Target, the YjbR protein from Actinomycetes (possibly one domain of it): MSSPADVPPEILDRLRPIVGQLPETYEEPAWIGVRWRIRARTVAHVYTPDVQRFPVYAQHVIDDAEPIVMTFRVPVEDLLGLTVAGFPYFRAPWGDNVAAAVLGAHTDWTEIVELLTDSYRELAPKFLAARLAPPGPAAGQPHHVSRRTPGVID

Starting design, an 87-residue minibinder: MSARELIAIIMRRLEEGNYDLEELEDLAARAYDAVEADPELSAEEFAALISLLNDIQDGLDEIEEDDSEETRERVRRKLRRLYREAQ

Folding the sequences together gives this model.
Amino acid sequence: MSSPADVPPEILDRLRPIVGQLPETYEEPAWIGVRWRIRARTVAHVYTPDVQRFPVYAQHVIDDAEPIVMTFRVPVEDLLGLTVAGFPYFRAPWGDNVAAAVLGAHTDWTEIVELLTDSYRELAPKFLAARLAPPGPAAGQPHHVSRRTPGVID
Amino acid sequence: MSARELIAIIMRRLEEGNYDLEELEDLAARAYDAVEADPELSAEEFAALISLLNDIQDGLDEIEEDDSEETRERVRRKLRRLYREAQ
Repeated sequence: MSSPADVPPEILDRLRPIVGQLPETYEEPAWIGVRWRIRARTVAHVYTPDVQRFPVYAQHVIDDAEPIVMTFRVPVEDLLGLTVAGFPYFRAPWGDNVAAAVLGAHTDWTEIVELLTDSYRELAPKFLAARLAPPGPAAGQPHHVSRRTPGVID
Repeated sequence: MSARELIAIIMRRLEEGNYDLEELEDLAARAYDAVEADPELSAEEFAALISLLNDIQDGLDEIEEDDSEETRERVRRKLRRLYREAQ
């Protein structure tokens, strides 16, 4: 089991207020890196990828240091729209409903708030998700493209 | 117990129709742990098993939100298809 020491403290300091404040989430070490969960579902998982075991990360990493990747849930219909512009977003190897982001100095943390809140809404019991503020017009859209129900229409 | 054996138990319970969602959730959690702990899995096998477990959990969540015979049957058919494709 890997430890939180594999993720830079400054990344964790940014993520904890975002995902750690969502109702009933908990933080734990994962087999690599750190994850935040609701019930048995993983809202966000941040780690230094094993690019030798999972070569897909090499295609999306622009920093030759130890890149930091975060995976999170998206609706299947939203994945293409999130990843079509490319860096920092790509499809995680875990299926059509999991996206990945390269985190670093480039990171738009306001956008990460929206994406992780939406990941939580995808996974949490409805009565818990109902405690959140309604999604804003830009939620789930890195280009701020649609004001109508993002992800629902697709 | 391997992830595949745990998933097989989940699928058998779904086919039998008389199951406790909490027990299936526990089996799924143990299966995730088994995948994550197994260094012998190829990247392709690892990703396929995680994807299948995500689909299983999605199905269990659907039943939890609307526990009806119609929902259970729809979830059972979907997961049966996905499980067969993963074999």

The site on the target combined an aromatic patch (Trp31, Phe54 and Trp94) with many arginines, among them Arg35, Arg37, Arg41, Arg53 and Arg73. The binder's third helix laid Ala43, Phe46, Ala47 and Ile50 against the patch, while its Asp58 and Asp61, along with Glu36 on the second helix, formed salt bridges with arginines. All structures and outcomes here were computed rather than measured, each effect coming from a comparison of predicted interfaces.

## Candidate 1

Ala29Lys with Asp61Ser — predicted call: better. On the second helix, Ala29 had made no steady contact, whereas Lys29 hydrogen-bonded to the target's Tyr26 and packed against Arg37 and Ala40, despite sharing Arg37's charge. On the third helix, Ser61 replaced a salt bridge to the target's Arg41 with a hydrogen bond.

The binder's Asp58 also lost its bridge to Arg41, but its Glu25 gained one, and its Asp33 paired with the target's Arg35 and Arg37. This wider engagement of the second helix may explain the gain. Both replacements were carried into the running best.

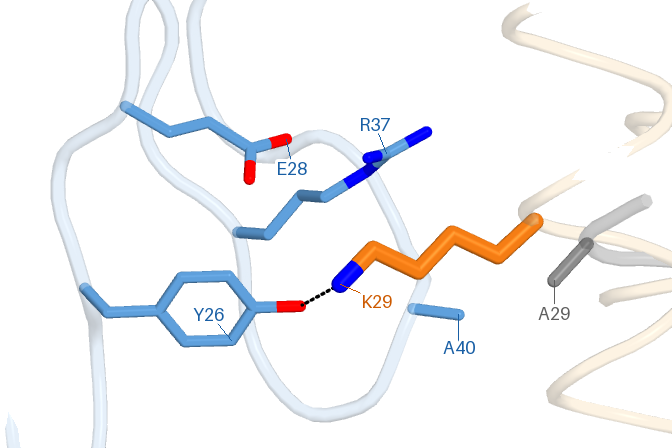
Ala29Lys beside the target's Tyr26, Glu28, Arg37 and Ala40, with the old side chain gray, the new one orange and target residues blue, as in all close-ups. Each close-up shows one of several predicted models, with close polar atoms joined by dashes; the text counts only contacts that most of the models share.

## Candidate 2

Glu25Gln, Phe46Tyr and Gln57Arg, when placed in the running best, shifted predicted binding sharply for the worse. No reliable complex emerged, so only the old contacts offered clues. Glu25 had paired with the target's Arg41, and Gln57 had packed against it, so removing an acid and adding a base there may have been unfavorable. Tyr46 also added a hydroxyl where phenylalanine had met the target's Phe54 and Trp94.

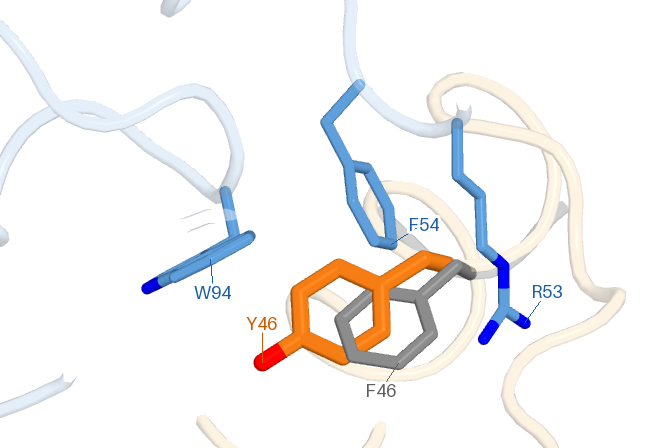
Phe46Tyr laid onto the earlier pose, with the target's Arg53, Phe54 and Trp94.

## Candidate 3

For Tyr32Gln, Gln57Asn and Glu64Asp, the model expected binding to rise. Position 32, on the second helix, only grazed the target before and after. On the third helix, the shorter Asn57 gave up a hydrogen bond to the backbone of the target's Ala40 and packing on Arg41. Asp64 lost the salt bridges to the target's Arg39 and Arg41 and the contact with Pro125.

These losses did not explain the improvement. Elsewhere, however, the binder's Ala43 and Phe46 gained packing on the target's Arg53, and its Ser51 hydrogen-bonded to the backbone of Trp94, suggesting a closer fit at the aromatic patch. All three replacements joined the running best.

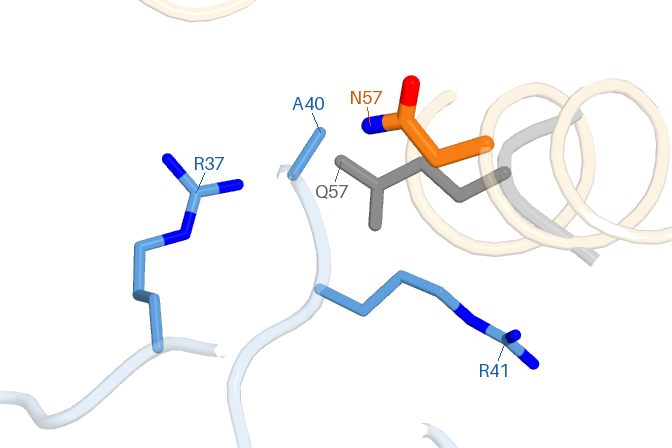
Gln57Asn near the target's Arg37, Ala40 and Arg41.

## Candidate 4

Relative to the running best, Leu41Ile with Ser61Val seemed, in the prediction, to strongly disfavor complex formation. Their own contacts were unchanged: the binder's loop residue 41 kept its backbone hydrogen bond to the target's Arg53, and residue 61 still leaned on the target's Arg41. Both new side chains branch close to the backbone, which may have disturbed the binder's seating. Its Phe46 lost the target's Arg53, Ala47 lost Pro93, and Ser51 lost its bond to Trp94.

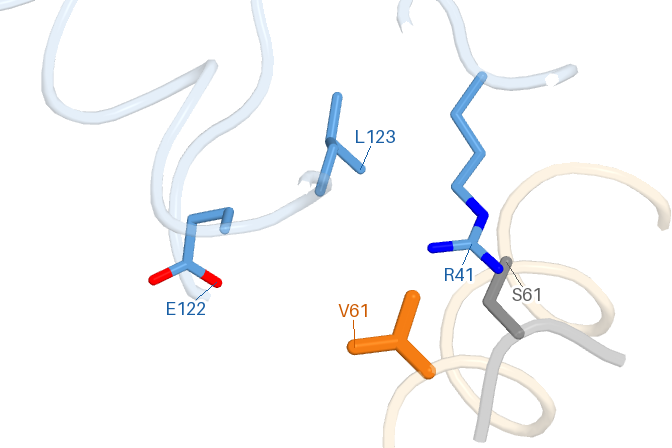
Ser61Val with the target's Arg41, Glu122 and Leu123.

## Candidate 5

The computed effect of Ser42Gln, Ala47Gly and Ile50Leu on binding was highly detrimental. In the loop, Gln42 lost serine's faint contact with the target's Arg53, while Leu50 packed on the target's Trp94 as isoleucine had. The clearest change was at position 47, where alanine had rested on the target's Pro93 and Trp94 and glycine hardly reached them. Losing that methyl group, along with glycine's tendency to loosen helices, was a plausible cause.

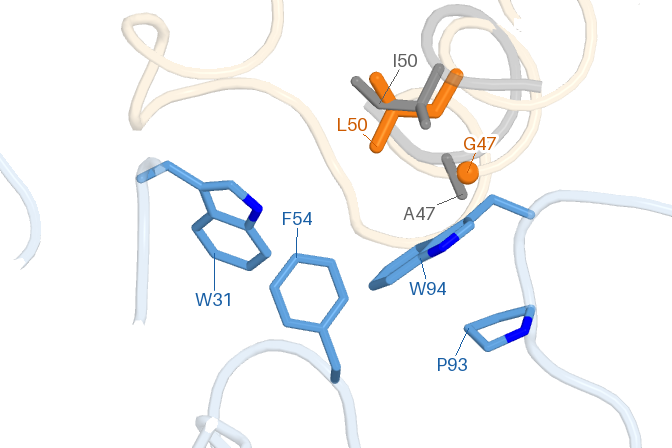
Ala47Gly and Ile50Leu with the target's Trp31, Phe54, Pro93 and Trp94.

## Candidate 6

Phe46Gln, Asn54Leu and Glu65Lys — predicted call: far worse. The model could not place this binder with confidence. Phe46 had packed against the target's Trp31, Arg53 and Trp94, a role poorly suited to polar glutamine. The binder's Asn54 had only brushed the surface. Glu65 had packed on the target's Lys126 and bonded to its backbone, so lysine there risked repulsion.

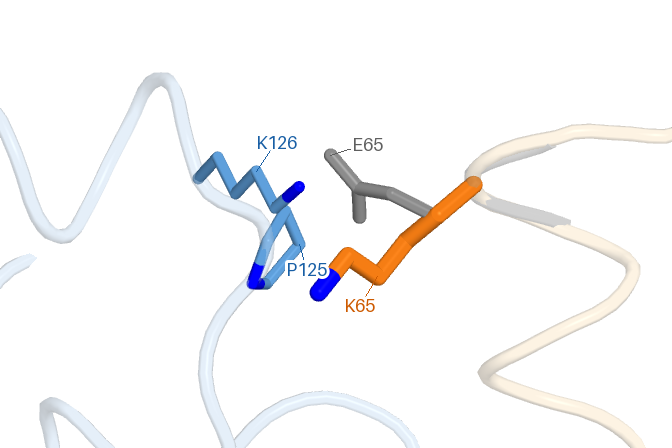
Glu65Lys laid onto the earlier pose, near the target's Pro125 and Lys126.

## Candidate 7

Gln32Leu and Phe46Lys, introduced into the running best, moved modelled binding steeply downward. The binder adopted a different pose, in which neither new residue steadily touched the target. Gln32 had merely skimmed the target's Arg35, so the likelier cause was exchanging the ring at 46 for a positive charge among tryptophans and an arginine.

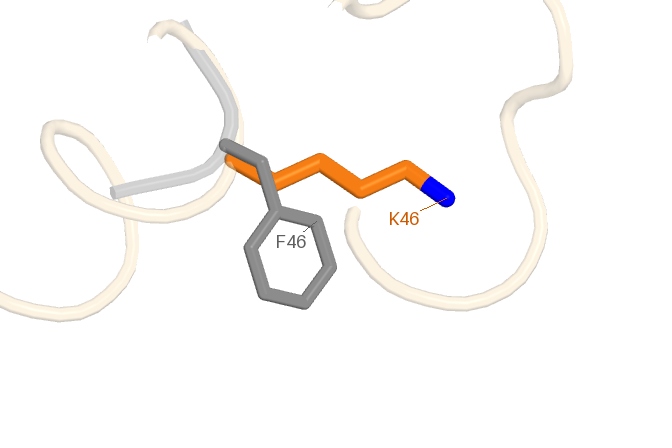
Phe46Lys with the old binder laid onto the new pose, where no target residue is close enough to be drawn.

## Candidate 8

With Asn54Pro and Glu65Leu, the model expected binding to fall a long way, and it found no dependable pose. Asn54 had made only glancing contact with the target's Arg73, Trp94 and Val98, but it sat within the third helix, which proline could kink. Leucine's side chain also could not reproduce Glu65's hydrogen bond to the backbone of the target's Lys126.

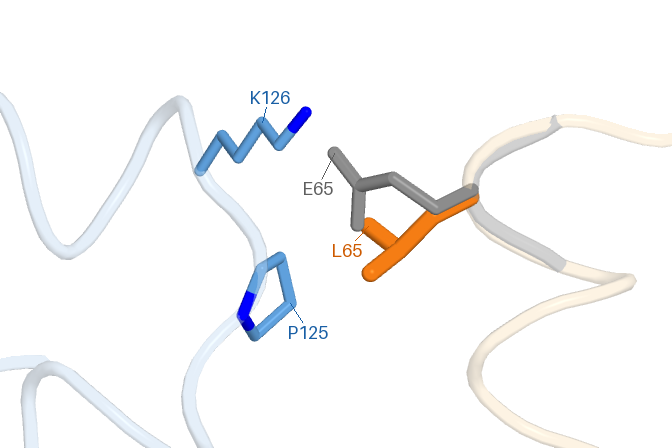
Glu65Leu laid onto the earlier pose, beside the target's Pro125 and Lys126.

## Candidate 9

Compared with the running best, Ala43Ile with Phe46Trp appeared to make the predicted complex much less favorable. Ile43 kept the target's Phe54 and reached Pro55, while Trp46 packed on the target's Trp31, Phe54 and Trp94, but both lost Arg53. The binder's Leu41 also lost its backbone bond to Arg53, and its Ala47 left Pro93. The added bulk may have pushed this end of the helix out of place.

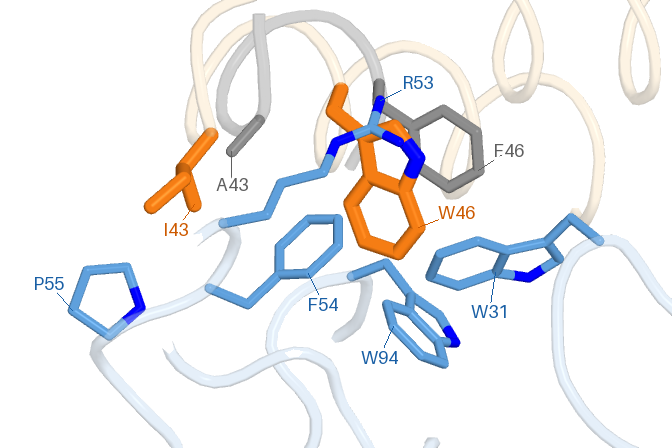
Phe46Trp and Ala43Ile among the target's Trp31, Arg53, Phe54, Pro55 and Trp94.

## Candidate 10

The modelled effect of Ile50Tyr and Asp58Trp on binding was severely negative. Tyr50 kept the target's Trp94, added Trp31 and hydrogen-bonded to Arg35. Trp58 packed on the target's Arg73, Asn97 and Glu122, but gave up aspartate's salt bridges to Arg41 and Arg73. Meanwhile, the binder's Ala47 and Ser51 came away from Trp94. The new contacts apparently could not repay the lost charge pairing and close fit.

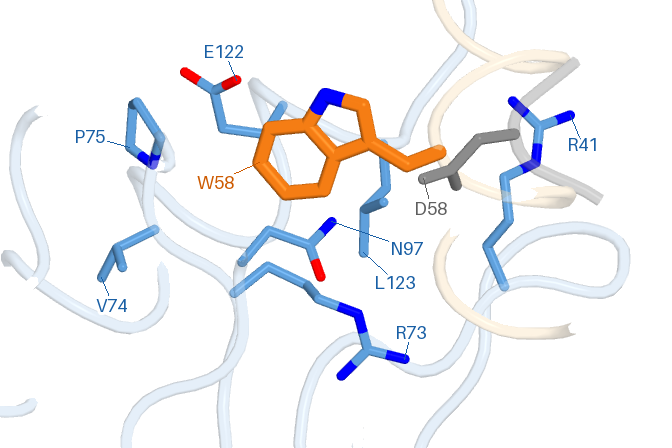
Asp58Trp with the target's Arg41, Arg73, Asn97, Glu122 and Leu123.

## Candidate 11

Glu36Ala with Asn57Gln — predicted call: much worse. Ala36 still touched the target's Trp31 but could not pair with Arg35. Gln57 restored the earlier hydrogen bond to the backbone of the target's Ala40, yet the pose shifted and the binder's Phe46 lost Arg53. The missing salt bridge may have mattered, as may the longer side chain at 57.

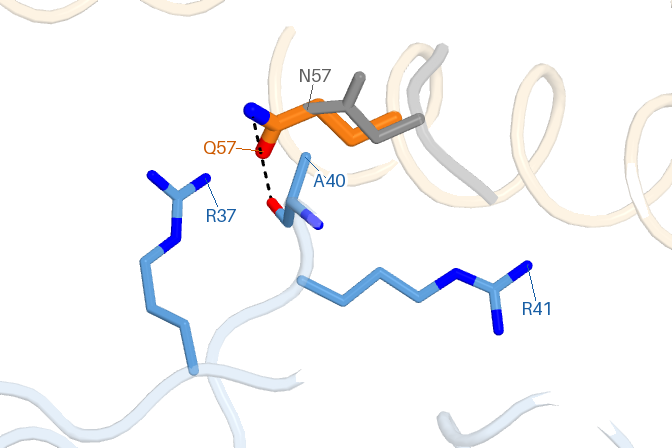
Asn57Gln near the target's Arg37, Ala40 and Arg41.

## Candidate 12

Ala43Met and Glu65Trp, when placed in the running best, shifted predicted binding unfavorably. Like isoleucine before it, Met43 traded the target's Arg53 for Pro55 while keeping Phe54. Trp65 lay against the target's Leu123, Ala124 and Pro125, but lost the bond and packing to Lys126. Extra nonpolar surface at either end of the site seemed a poor substitute for the original contacts.

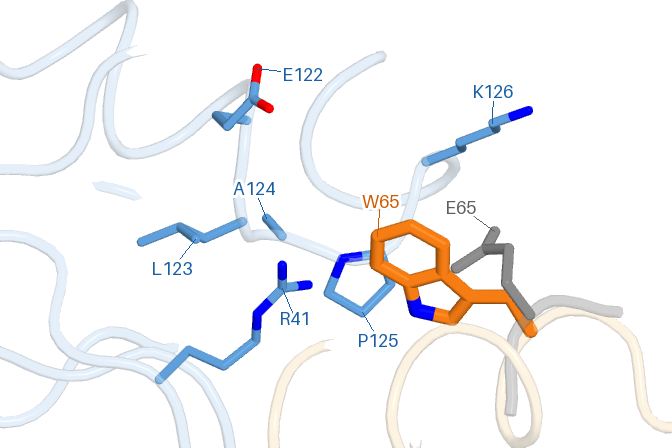
Glu65Trp with the target's Arg41 and the stretch from Glu122 to Lys126.

## Candidate 13

For Phe46Leu with Glu65Lys, the model expected binding to drop markedly. Leu46 touched the target's Trp31 and Phe54 but no longer Arg53 or Trp94, suggesting that hydrophobicity alone could not stand in for the ring. Lys65 still packed on the target's Lys126 and bonded to the backbones of Arg121 and Ala124. Elsewhere, the binder's Ser51 lost its bond to Trp94, and its Asp58 lost the bridge to the target's Arg41.

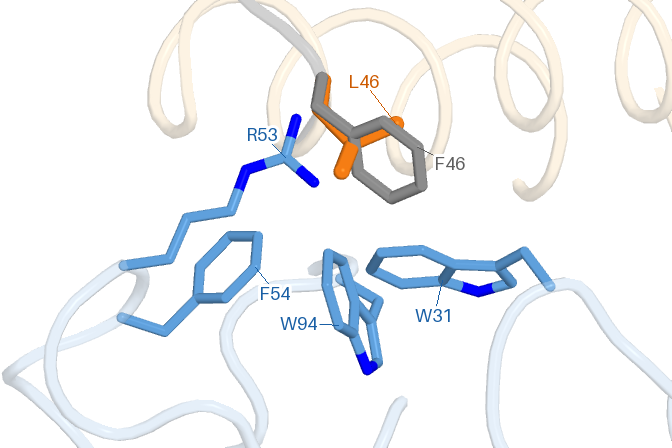
Phe46Leu with the target's Trp31, Arg53, Phe54 and Trp94.

## Candidate 14

Relative to the running best, Phe46Val, Ser51Met and Asp58Thr seemed to weigh heavily against the computed complex, and the pose moved. The smaller Val46 met the target's Phe54 and Trp94 but lost Trp31 and Arg53. Met51 packed on the target's Trp94 and Gly95 in place of serine's hydrogen bond. Neutral Thr58 hydrogen-bonded to the target's Arg41 but made no salt bridges. Any of these losses could have contributed.

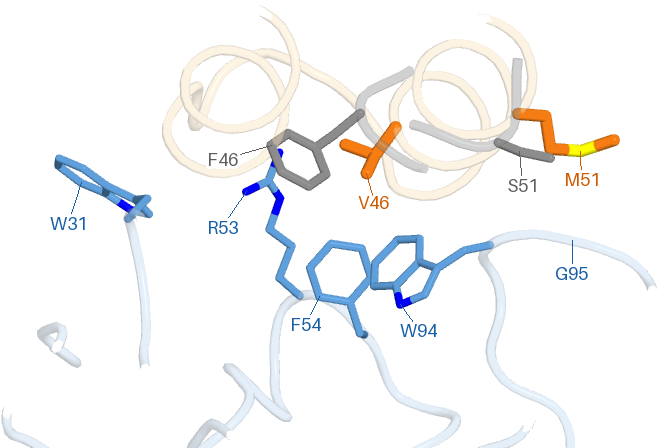
Phe46Val and Ser51Met with the target's Trp31, Arg53, Phe54, Trp94 and Gly95.

## Candidate 15

The predicted effect of Glu36Pro and Leu41Ala on binding was strongly detrimental. Pro36 kept the target's Trp31 but, like alanine, lost the salt bridge to Arg35, and it may also have strained the second helix. Ala41 retained the backbone bond to the target's Arg53. The binder nevertheless shifted, separating its Ala43 from Arg53, Ser51 from Trp94 and Glu65 from Lys126.

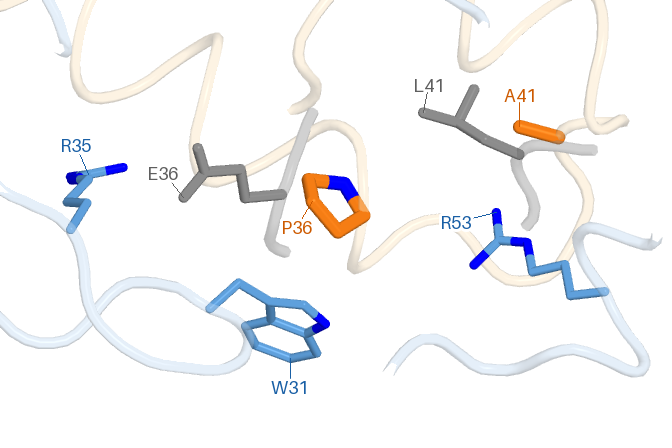
Glu36Pro and Leu41Ala with the target's Trp31, Arg35 and Arg53.

## The resulting design

Candidate 3 was the overall best, carrying Ala29Lys, Tyr32Gln, Gln57Asn, Asp61Ser and Glu64Asp. Its interface was modelled with confidence, and its predicted binding was far better than that of the starting design.

Final sequence: MSARELIAIIMRRLEEGNYDLEELEDLAKRAQDAVEADPELSAEEFAALISLLNDINDGLSEIDEDDSEETRERVRRKLRRLYREAQ

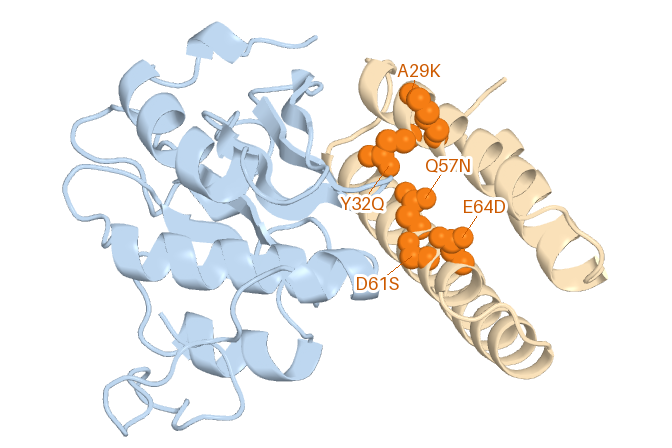
The final complex, with the target pale blue, the binder pale orange and side chains that differ from the start shown as orange spheres.

## What the target wants

Because replacements always came in groups, preferences at single positions remain inferences. At the aromatic patch, the predictions favored a close fit: phenylalanine at binder position 46, small alanines at 43 and 47, and isoleucine at 50. Every candidate that replaced Phe46 fared far worse. Ser51 and the backbone of Leu41 added hydrogen bonds to the target's Trp94 and Arg53, respectively.

Around the patch, the predictions favored acids at binder positions 36, facing the target's Arg35; 58, facing Arg41 and Arg73; and 65, against Lys126. Not every salt bridge was needed, since the improved designs had shorter side chains at 57, 61 and 64, alongside Lys29 and Gln32. The changes to avoid, by these predictions, were added bulk or lost packing at the patch, removal of those anchoring acids, and proline or glycine within the contacting helices.